Redesigning an antibody Fv against a DUF1905 domain-containing protein

The starting design was an antibody Fv whose heavy and light chains both met the target, a DUF1905 domain-containing protein from Propionibacteriales. Every structure and binding outcome described here came from computation rather than experiment.

Target sequence: MEDFSFTAELWQWEAQTTSSWFFVSLPADLADDLRMEAGPPRGFGSIRVEVVIGSSVWKTSVFPSDGTFVLPVKKPVRVKEGIDPGDTVEVSVRPIDD

Starting design: VH: QVQLVESGGGLVQPGRSLRLSCAASGFTETYLFEHWVRQVPGKGLEWVSGIRTYRDKIVYADFVKGRFTIARDNAKNSLFLQMNSLRAEDTALYYCAKFFWNDDSTDIDEYVWGQGTTVTVSS VL: AIQMTQSPSSLSASVGDRVTITCRTSQTVGGNLNWYQQKPGKAPKLLIYDASTLASGVPSRFSGSGYGTDFTLTISSLQPEDFATYFCQQVSNSDYAFGQGTKVEIK

The two are predicted to dock like this:
């Protein structure tokens, strides 16, 4: 499986819910490449990935949004890497199908 | 600890309507996907409908399309299933299930299930 | 819709036995298959997601394998608390179909 590296801004979705999500968005051209590399899509079109941000490595899914994918970034990763909404983040994703 | 509680089940005649509700007992929960799943007693599970909380993408099983409507009340973080034109084959225990996303934890995310509410469609 | 077939529909086994349950799909779901455990009067509990990944807090005696159309849930050494019905679920297509279940009874 090929690794896809990019930089993106961390952003926060503040919906009407009591909770918030924090995402990076994949560049649209990488979204097309990721779609071609990945196996059959999950429900709602999600793709399983291994993610690297700084020293953090974990498995999660990316979800279709606005013609690309969004990657949720959990608080332990944000705290460990010292990143907040508005920061530019270097991200590497690799599709997995374990 | 999060608990999901379904309500709104009951005994109704064919062709009638019911509205199911699912409420969470916690305060700071985030749910990325929310679903209704049904089970005839002693039989298998059957997915009914789902909603992606982010951007409200909605999907229905073919056997309920046009009859059931899934919706959320985002202010109350509540999930609903409006069931119209009920048929005898809709008789089941209806569960809600939500994909719990714990922002504070590195643990793998998982679905939380309610205990179900019974719908009986009979003359 | 994707048809899901589990085998066997029921089985009896002794504590310590190795138990194998299979799930077959009518078309490929890749690795997008979950396994659930359901005890009488309780809601289903996720055991395995993405075919082979254990859910949080699930004992290591449970394992999953498979890709495409043929999947297996294995309990390496059956325990008394493993008496339950087990369901596979495909999450590749938006219909999220479930298998009909496999009832495991302890002798």
């Amino acid at each position: 499986m090929e690794d896809f590296s990019f930089t993106a801004e961390l952003w926060q979705w503040e919906a009407q819910t009591t909770s918030s999500w924090f995402f990076v968005s994949l560049p649209a051209d990488l979204a097309d490449d990721l779609r071609m590399e990945a196996g059959p899509p999950r429900g709602f079109g999600s793709i399983r990935v291994e993610v690297v941000i700084g020293s953090s490595v974990w498995k999660t899914s990316v979800f279709p949004s606005d013609g690309t994918f969004v990657l949720p970034v959990k608080k332990p990763v944000r705290v460990k890497e010292g990143i907040d909404p508005g920061d530019t983040v270097e991200v590497s994703v690799r599709p997995i199908d374990d | 600890q999060v608990q999901l509680v379904e309500s709104g089940g009951g005994l109704v005649q064919p062709g009638r309507s019911l509205r199911l509700s699912c409420a969470a007992s916690g305060f700071t929960e985030t749910y990325l996907f929310e679903h209704w799943v049904r089970q005839v007693p002693g039989k298998g599970l059957e997915w009914v409908s789902g909603i992606r909380t982010y951007r409200d993408k909605i999907v229905y099983a073919d056997f309920v399309k046009g009859r059931f409507t899934i919706a959320r009340d985002n202010a109350k973080n509540s999930l609903f299933l409006q069931m119209n034109s009920l048929r005898a084959e809709d008789t089941a225990l209806y569960y809600c299930a939500k994909f719990f996303w714990n922002d504070d934890s590195t643990d793998i995310d998982e679905y939380v299930w309610g205990q179900g509410t019974t719908v009986t469609v009979s003359s | 819709a994707i048809q899901m077939t589990q085998s066997p529909s029921s089985l009896s086994a002794s504590v310590g036995d190795r138990v194998t349950i299979t799930c077959r799909t009518s078309q490929t779901v890749g690795g997008n298959l979950n396994w659930y455990q359901q005890k009488p009067g309780k809601a289903p509990k996720l055991l395995i997601y993405d075919a082979s990944t254990l859910a949080s807090g699930v004992p290591s005696r449970f394992s999953g394998s498979g890709y495409g159309t043929d999947f297996t849930l294995t309990i390496s050494s059956l325990q008394p608390e493993d008496f339950a019905t087990y369901f596979c679920q495909q999450v590749s297509n938006s219909d999220y179909a479930f298998g009909q279940g496999t009832k495991v009874e302890i002798k």

Residues are numbered sequentially along each chain, not by an antibody convention. Heavy F33, H35, R52, K57 and V59 gathered with light Y96 around target F44. Heavy Y54 lay against an aromatic patch formed by target W11, W13 and F23, while heavy W101 rested on target W21, P72 and K74. Aspartates met the target's positive charges, including heavy D103 at target R78 and light D50 at target R42. Each new design was made from, and compared with, the best one so far, called the parent.

With heavy F27S, L32H and S105H in place, design 1 was predicted to engage the target less well than the parent. Heavy L32 had packed against target F63, and the backbone of heavy S105 had hydrogen-bonded to target K74. The variant could not be placed reliably, so the cause remained unknown.

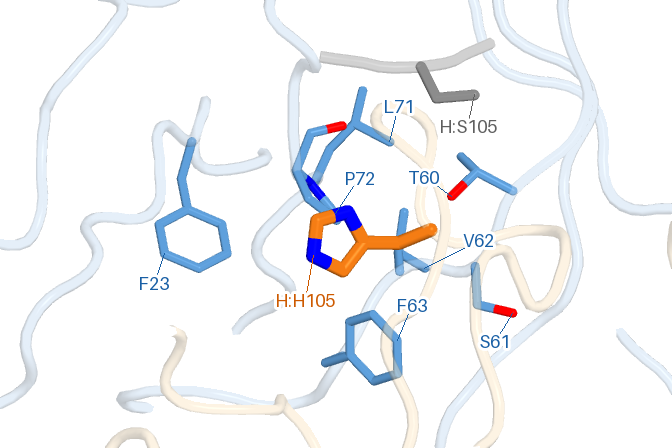
Heavy S105H is overlaid on the parent's pose near target F23, F63 and P72, with the old side chain gray, the new one orange and target residues blue. Each close-up shows one of several predicted models, with close polar atoms joined by dashes; the text goes by what most predictions agree on, which may be fewer bonds.

Design 2 carried heavy D103K with light T53I and N93F, and its predicted affinity diminished. Its pose was too uncertain to read. Lysine would put a positive charge where aspartate had paired with target R78, a plausible penalty that could not be separated from the light-chain mutations.

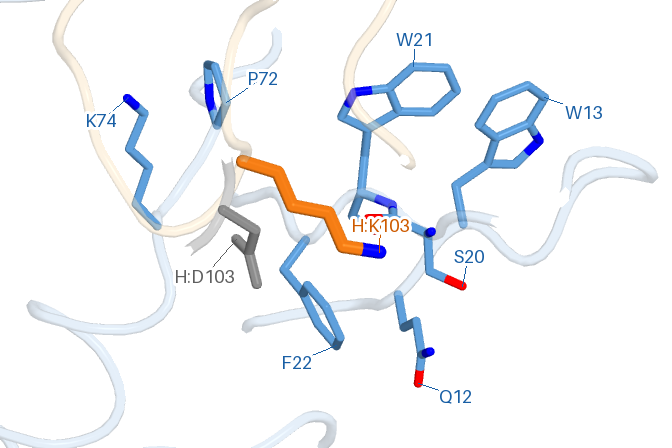
Heavy D103K is overlaid on the parent's pose near target W21, F22 and K74.

Given heavy Y54F with light S94D and Y96F, modelled binding rose sharply in design 3. Heavy F54 gave up a hydrogen bond to target S65 but kept the aromatic patch and reached target V70, suggesting that this site preferred a nonpolar group. Light F96 still packed against target G43 and F44, and light D94 grazed the same loop. Elsewhere, light Y67 gained a hydrogen bond to target D97, and light N93 made backbone bonds to target P41 and R42. No single mutation could take the credit, and all were carried forward.

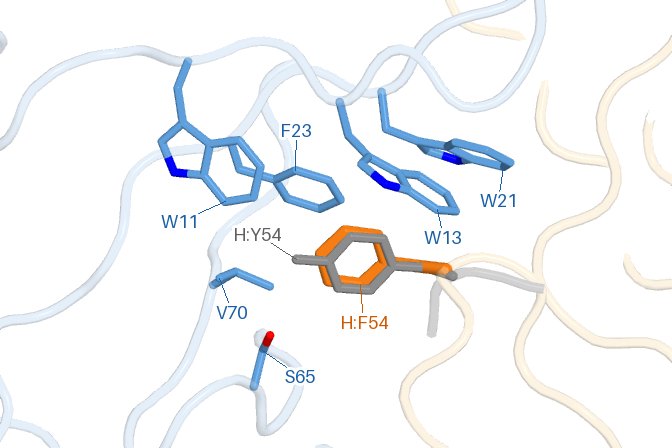
Heavy Y54F is shown with target W11, W13, F23, S65 and V70.

When heavy R52I, R55S and T106G were introduced in design 4, the predicted complex was tighter. Heavy I52 packed against target F44 and F63, a natural setting for a hydrophobic side chain. The hydrogen bond that heavy R52 had made to the backbone of target P64 passed to heavy S55, while heavy G106 only brushed target K74. Positions 52 and 55 may thus have divided the nonpolar and polar work between them. This design became the parent.

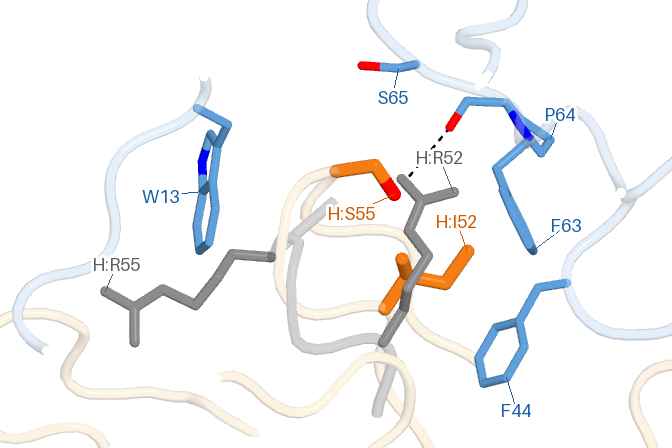
Heavy R52I and R55S are shown with target F44, F63, P64 and S65.

With heavy T28I, T30P and S55K, design 5 was expected to hold the target less well than the parent. Proline, which cannot donate a hydrogen bond, lost those that heavy T30 had made to target T17 and S19. Heavy K55 likewise lost the serine's bond to target P64. Either loss could have contributed.

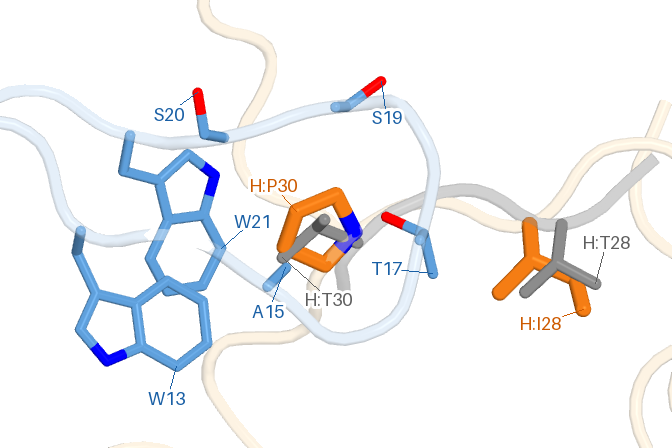
Heavy T30P and T28I are shown with target W13, T17, S19 and W21.

Design 6, heavy F27Y, retained about the same predicted affinity, and the parent was kept. Phenylalanine had rested on target T18, whereas tyrosine found no lasting contact, suggesting that this packing was worth little.

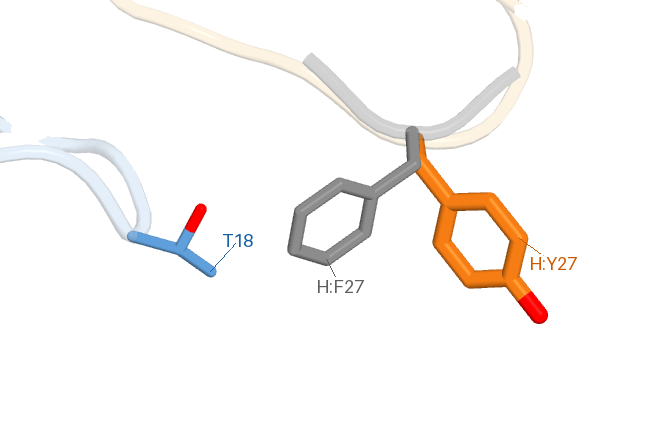
Heavy F27Y is shown beside target T18.

Given heavy L32Y, computed binding dropped in design 7. Leucine had only grazed target F63 in this parent, and tyrosine packed against both target W21 and F63. However, heavy E29 and T30 lost hydrogen bonds to target S19 and T17, respectively. The larger ring may have won its contacts by displacing its own loop.

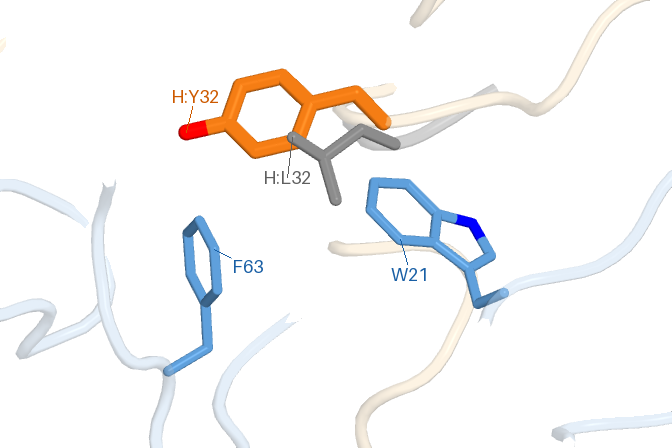
Heavy L32Y is shown with target W21 and F63.

When heavy F27Q was introduced in design 8, the modelled complex was about as tight as before, and the mutation was not kept. Glutamine scarcely reached target T18, supporting the inference that this position did not need an aromatic ring.

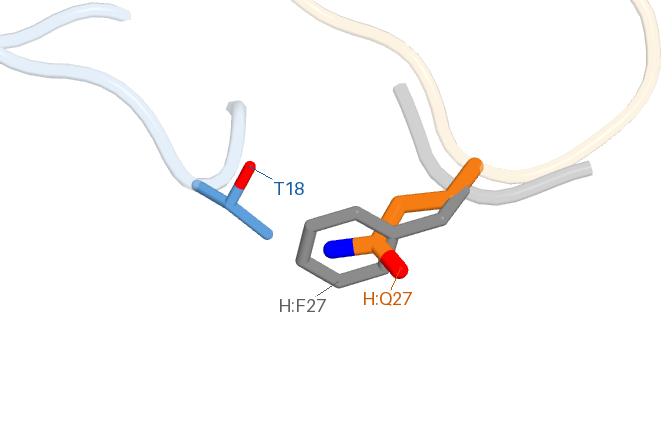
Heavy F27Q is shown beside target T18.

With heavy I51V and D104S and light S92M in place, design 9 was predicted to engage the target about as well as the parent. Heavy position 51 remained marginal, and heavy S104 lost the aspartate's salt bridge to target K75. Light M92 added packing against target R42. Either the bridge mattered little or gains offset it, and design 4 remained the parent.

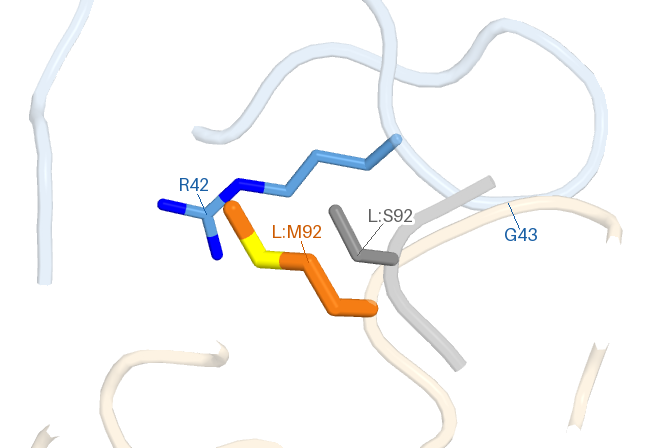
Light S92M is shown with target R42 and G43.

Design 10 combined heavy K57F with light N32E and D94W, and predicted affinity was essentially retained. Heavy F57 kept contact with target F44 and added P64, but light E32 let go of target R42, and light W94 lost the hydrogen bond to the backbone of target F44. These changes may have cancelled, and none was carried forward.

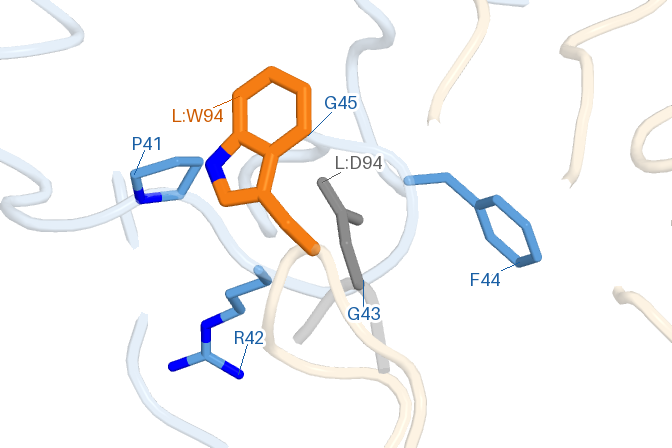
Light D94W is shown beside the target loop from P41 to G45.

Given heavy T30E, I51T and T53W, modelled binding fell in design 11. Heavy W53 extended its packing from target W13 to Q16 and W21, while position 51 stayed marginal. Heavy E30 kept only target W21, losing the threonine's hydrogen bonds and its packing on target W13. As in design 7, added aromatic bulk apparently failed to repay lost polar contacts.

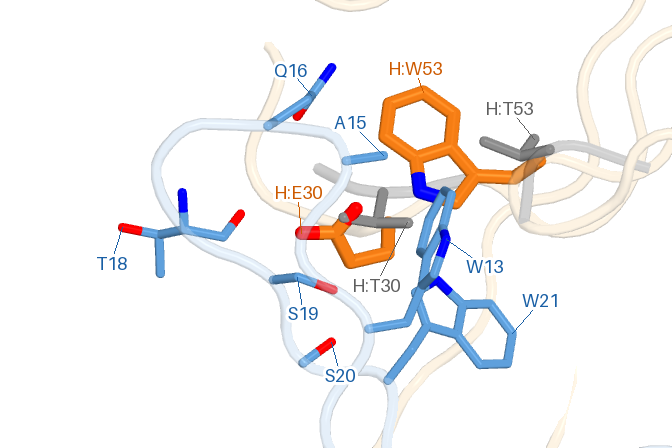
Heavy T30E and T53W are shown with target W13, Q16, S19 and W21.

When heavy E29S and F54Y and light D94Y were introduced in design 12, the predicted complex was weaker. Heavy S29 lost the hydrogen bond to target S19, and heavy Y54 left target W13 and F23 while gaining S65. Light Y94 kept its bond to target F44 and added packing there. The result fitted a nonpolar preference at heavy position 54 without isolating it.

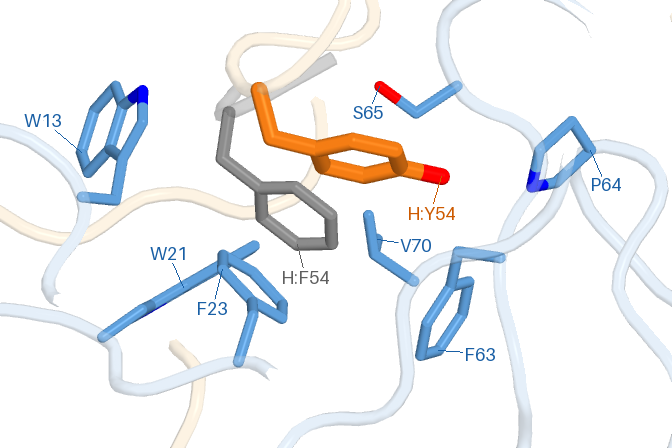
Heavy F54Y is shown with target W13, F23, F63, S65 and V70.

With heavy F54M alone, design 13 was predicted to engage the target better than the parent. Phenylalanine had touched target W13, F23, F63 and V70. Methionine gave up F63 but added W11 and W21, and heavy L32 took up packing on target F63. A flexible nonpolar chain probably followed this aromatic surface more closely than a rigid ring could. This design became the parent.

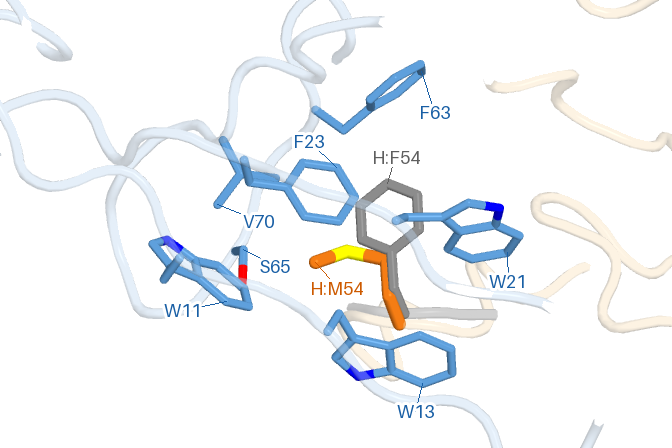
Heavy F54M is shown with target W11, W13, W21, F23 and V70.

Design 14 carried heavy F33Y with light D50G and S92T, and its predicted affinity was greatly diminished. Heavy Y33 still lay against target F44 and F63, and light position 92 remained peripheral, but light G50 lost the salt bridge to target R42. That loss was one likely cause, and a hydroxyl introduced among nonpolar rings was another possibility.

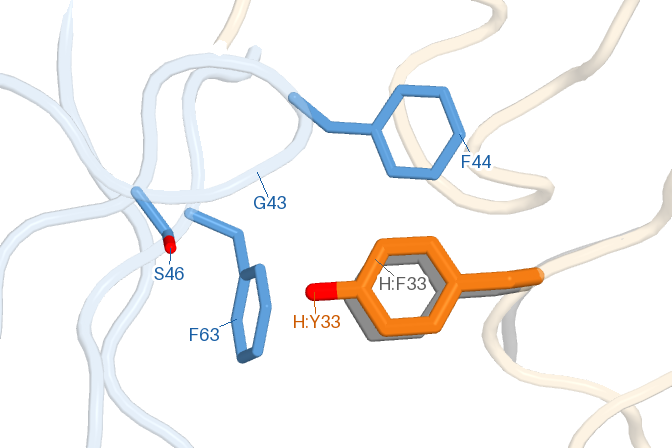
Heavy F33Y is shown with target G43, F44, S46 and F63.

Given heavy L32M and W101V with light S92M, computed binding dropped steeply in design 15. The broad ring of heavy W101 had covered target W21, P72 and K74, whereas valine offered only a backbone hydrogen bond to W21. Heavy M32 also lost target F63. Light M92 packed on target R42, as it had without evident harm in design 9, so suspicion fell on the heavy mutations, particularly the loss of tryptophan.

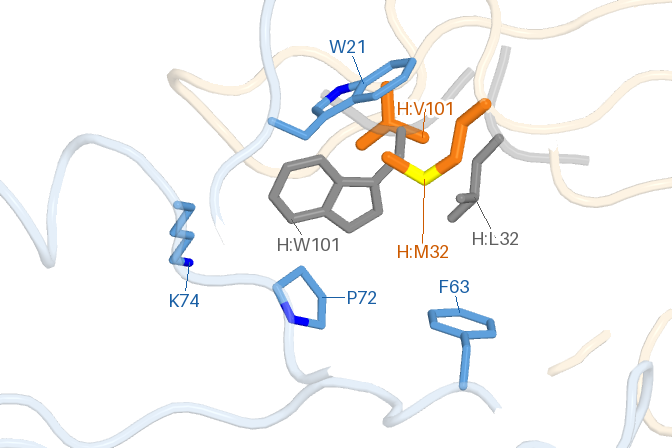
Heavy W101V and L32M are shown with target W21, F63, P72 and K74.

When heavy F33H was introduced in design 16, the modelled complex was much weaker. Histidine kept target F44 but lost F63, and heavy T30, M54 and S55 each lost some packing as well. The smaller, more polar ring apparently could not span the target's phenylalanines or support the contacts around them.

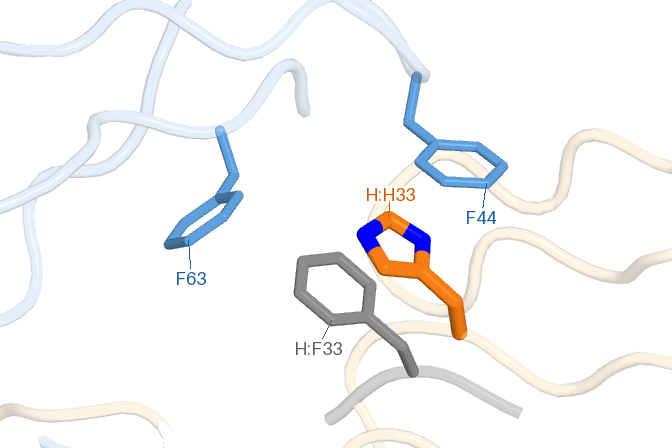
Heavy F33H is shown with target F44 and F63.

With heavy D103E in place, design 17 was expected to engage the target less well than the parent. Glutamate preserved the backbone bond and packing at target K75 and the salt bridge to target R78, so the contacts did not explain the decline.

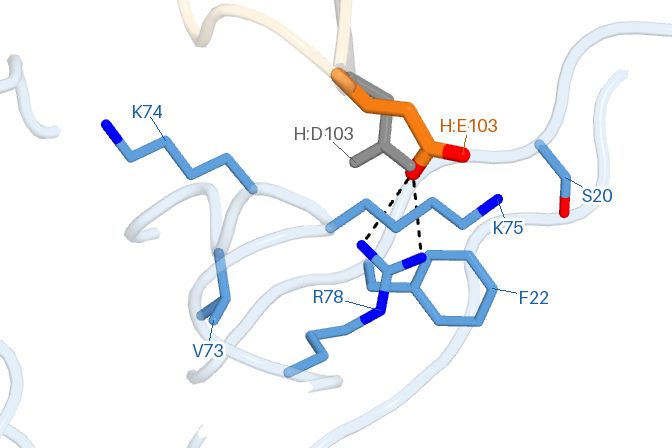
Heavy D103E is shown with target K74, K75 and R78.

Design 18 combined heavy L32N, S55P and D103S, and predicted affinity fell far below the parent's. The mutations removed a hydrophobic group from target W21 and F63, a hydrogen-bond donor from target P64 and a countercharge from target R78. No dependable pose emerged to show which loss mattered.

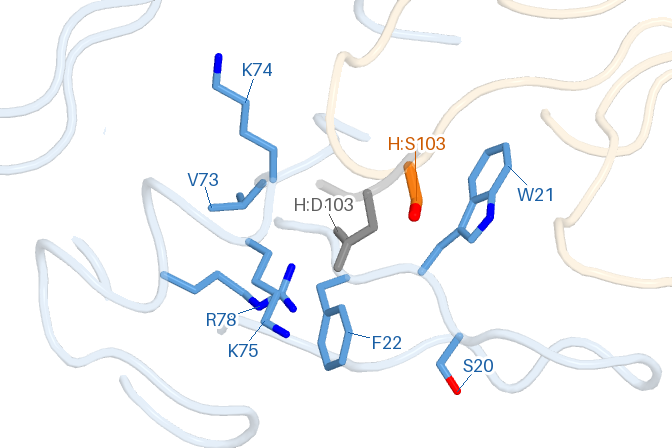
Heavy D103S is shown with target F22, K74, K75 and R78.

The best design overall was design 13, which differed from the start by heavy R52I, Y54M, R55S and T106G and light S94D and Y96F. Its interface was modelled with confidence, and its predicted binding was far better than that of the starting design.

Final design: VH: QVQLVESGGGLVQPGRSLRLSCAASGFTETYLFEHWVRQVPGKGLEWVSGIITMSDKIVYADFVKGRFTIARDNAKNSLFLQMNSLRAEDTALYYCAKFFWNDDSGDIDEYVWGQGTTVTVSS VL: AIQMTQSPSSLSASVGDRVTITCRTSQTVGGNLNWYQQKPGKAPKLLIYDASTLASGVPSRFSGSGYGTDFTLTISSLQPEDFATYFCQQVSNDDFAFGQGTKVEIK

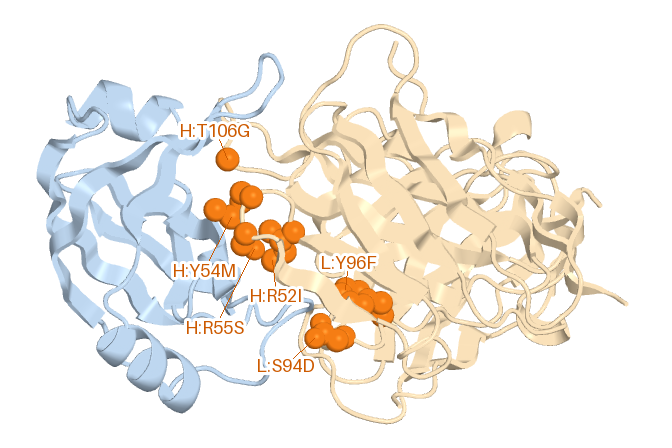
The whole final complex is shown with the target pale blue, the binder pale orange and the side chains that differ from the start as orange spheres.

The predictions favored a binder that covered the target's aromatic residues with well-fitted nonpolar side chains. Single mutations gave the clearest evidence, supporting methionine at heavy 54 for the patch around target W13, phenylalanine at heavy 33 for target F44 and F63, and leucine over tyrosine at heavy 32. Grouped mutations also pointed to heavy I52 and light F96 beside target F44, and to heavy W101 against target W21, P72 and K74.

Around this core, the predictions favored aspartate at heavy 103 facing target R78, where even glutamate fell short. Less directly, they supported light D50 opposite target R42 and small hydrogen-bonding residues at heavy 30 and 55. Heavy 27 tolerated both tyrosine and glutamine. The changes to avoid were polar groups in the aromatic core, loss of the acidic partners of target R42 and R78, and extra bulk gained at the expense of neighboring hydrogen bonds.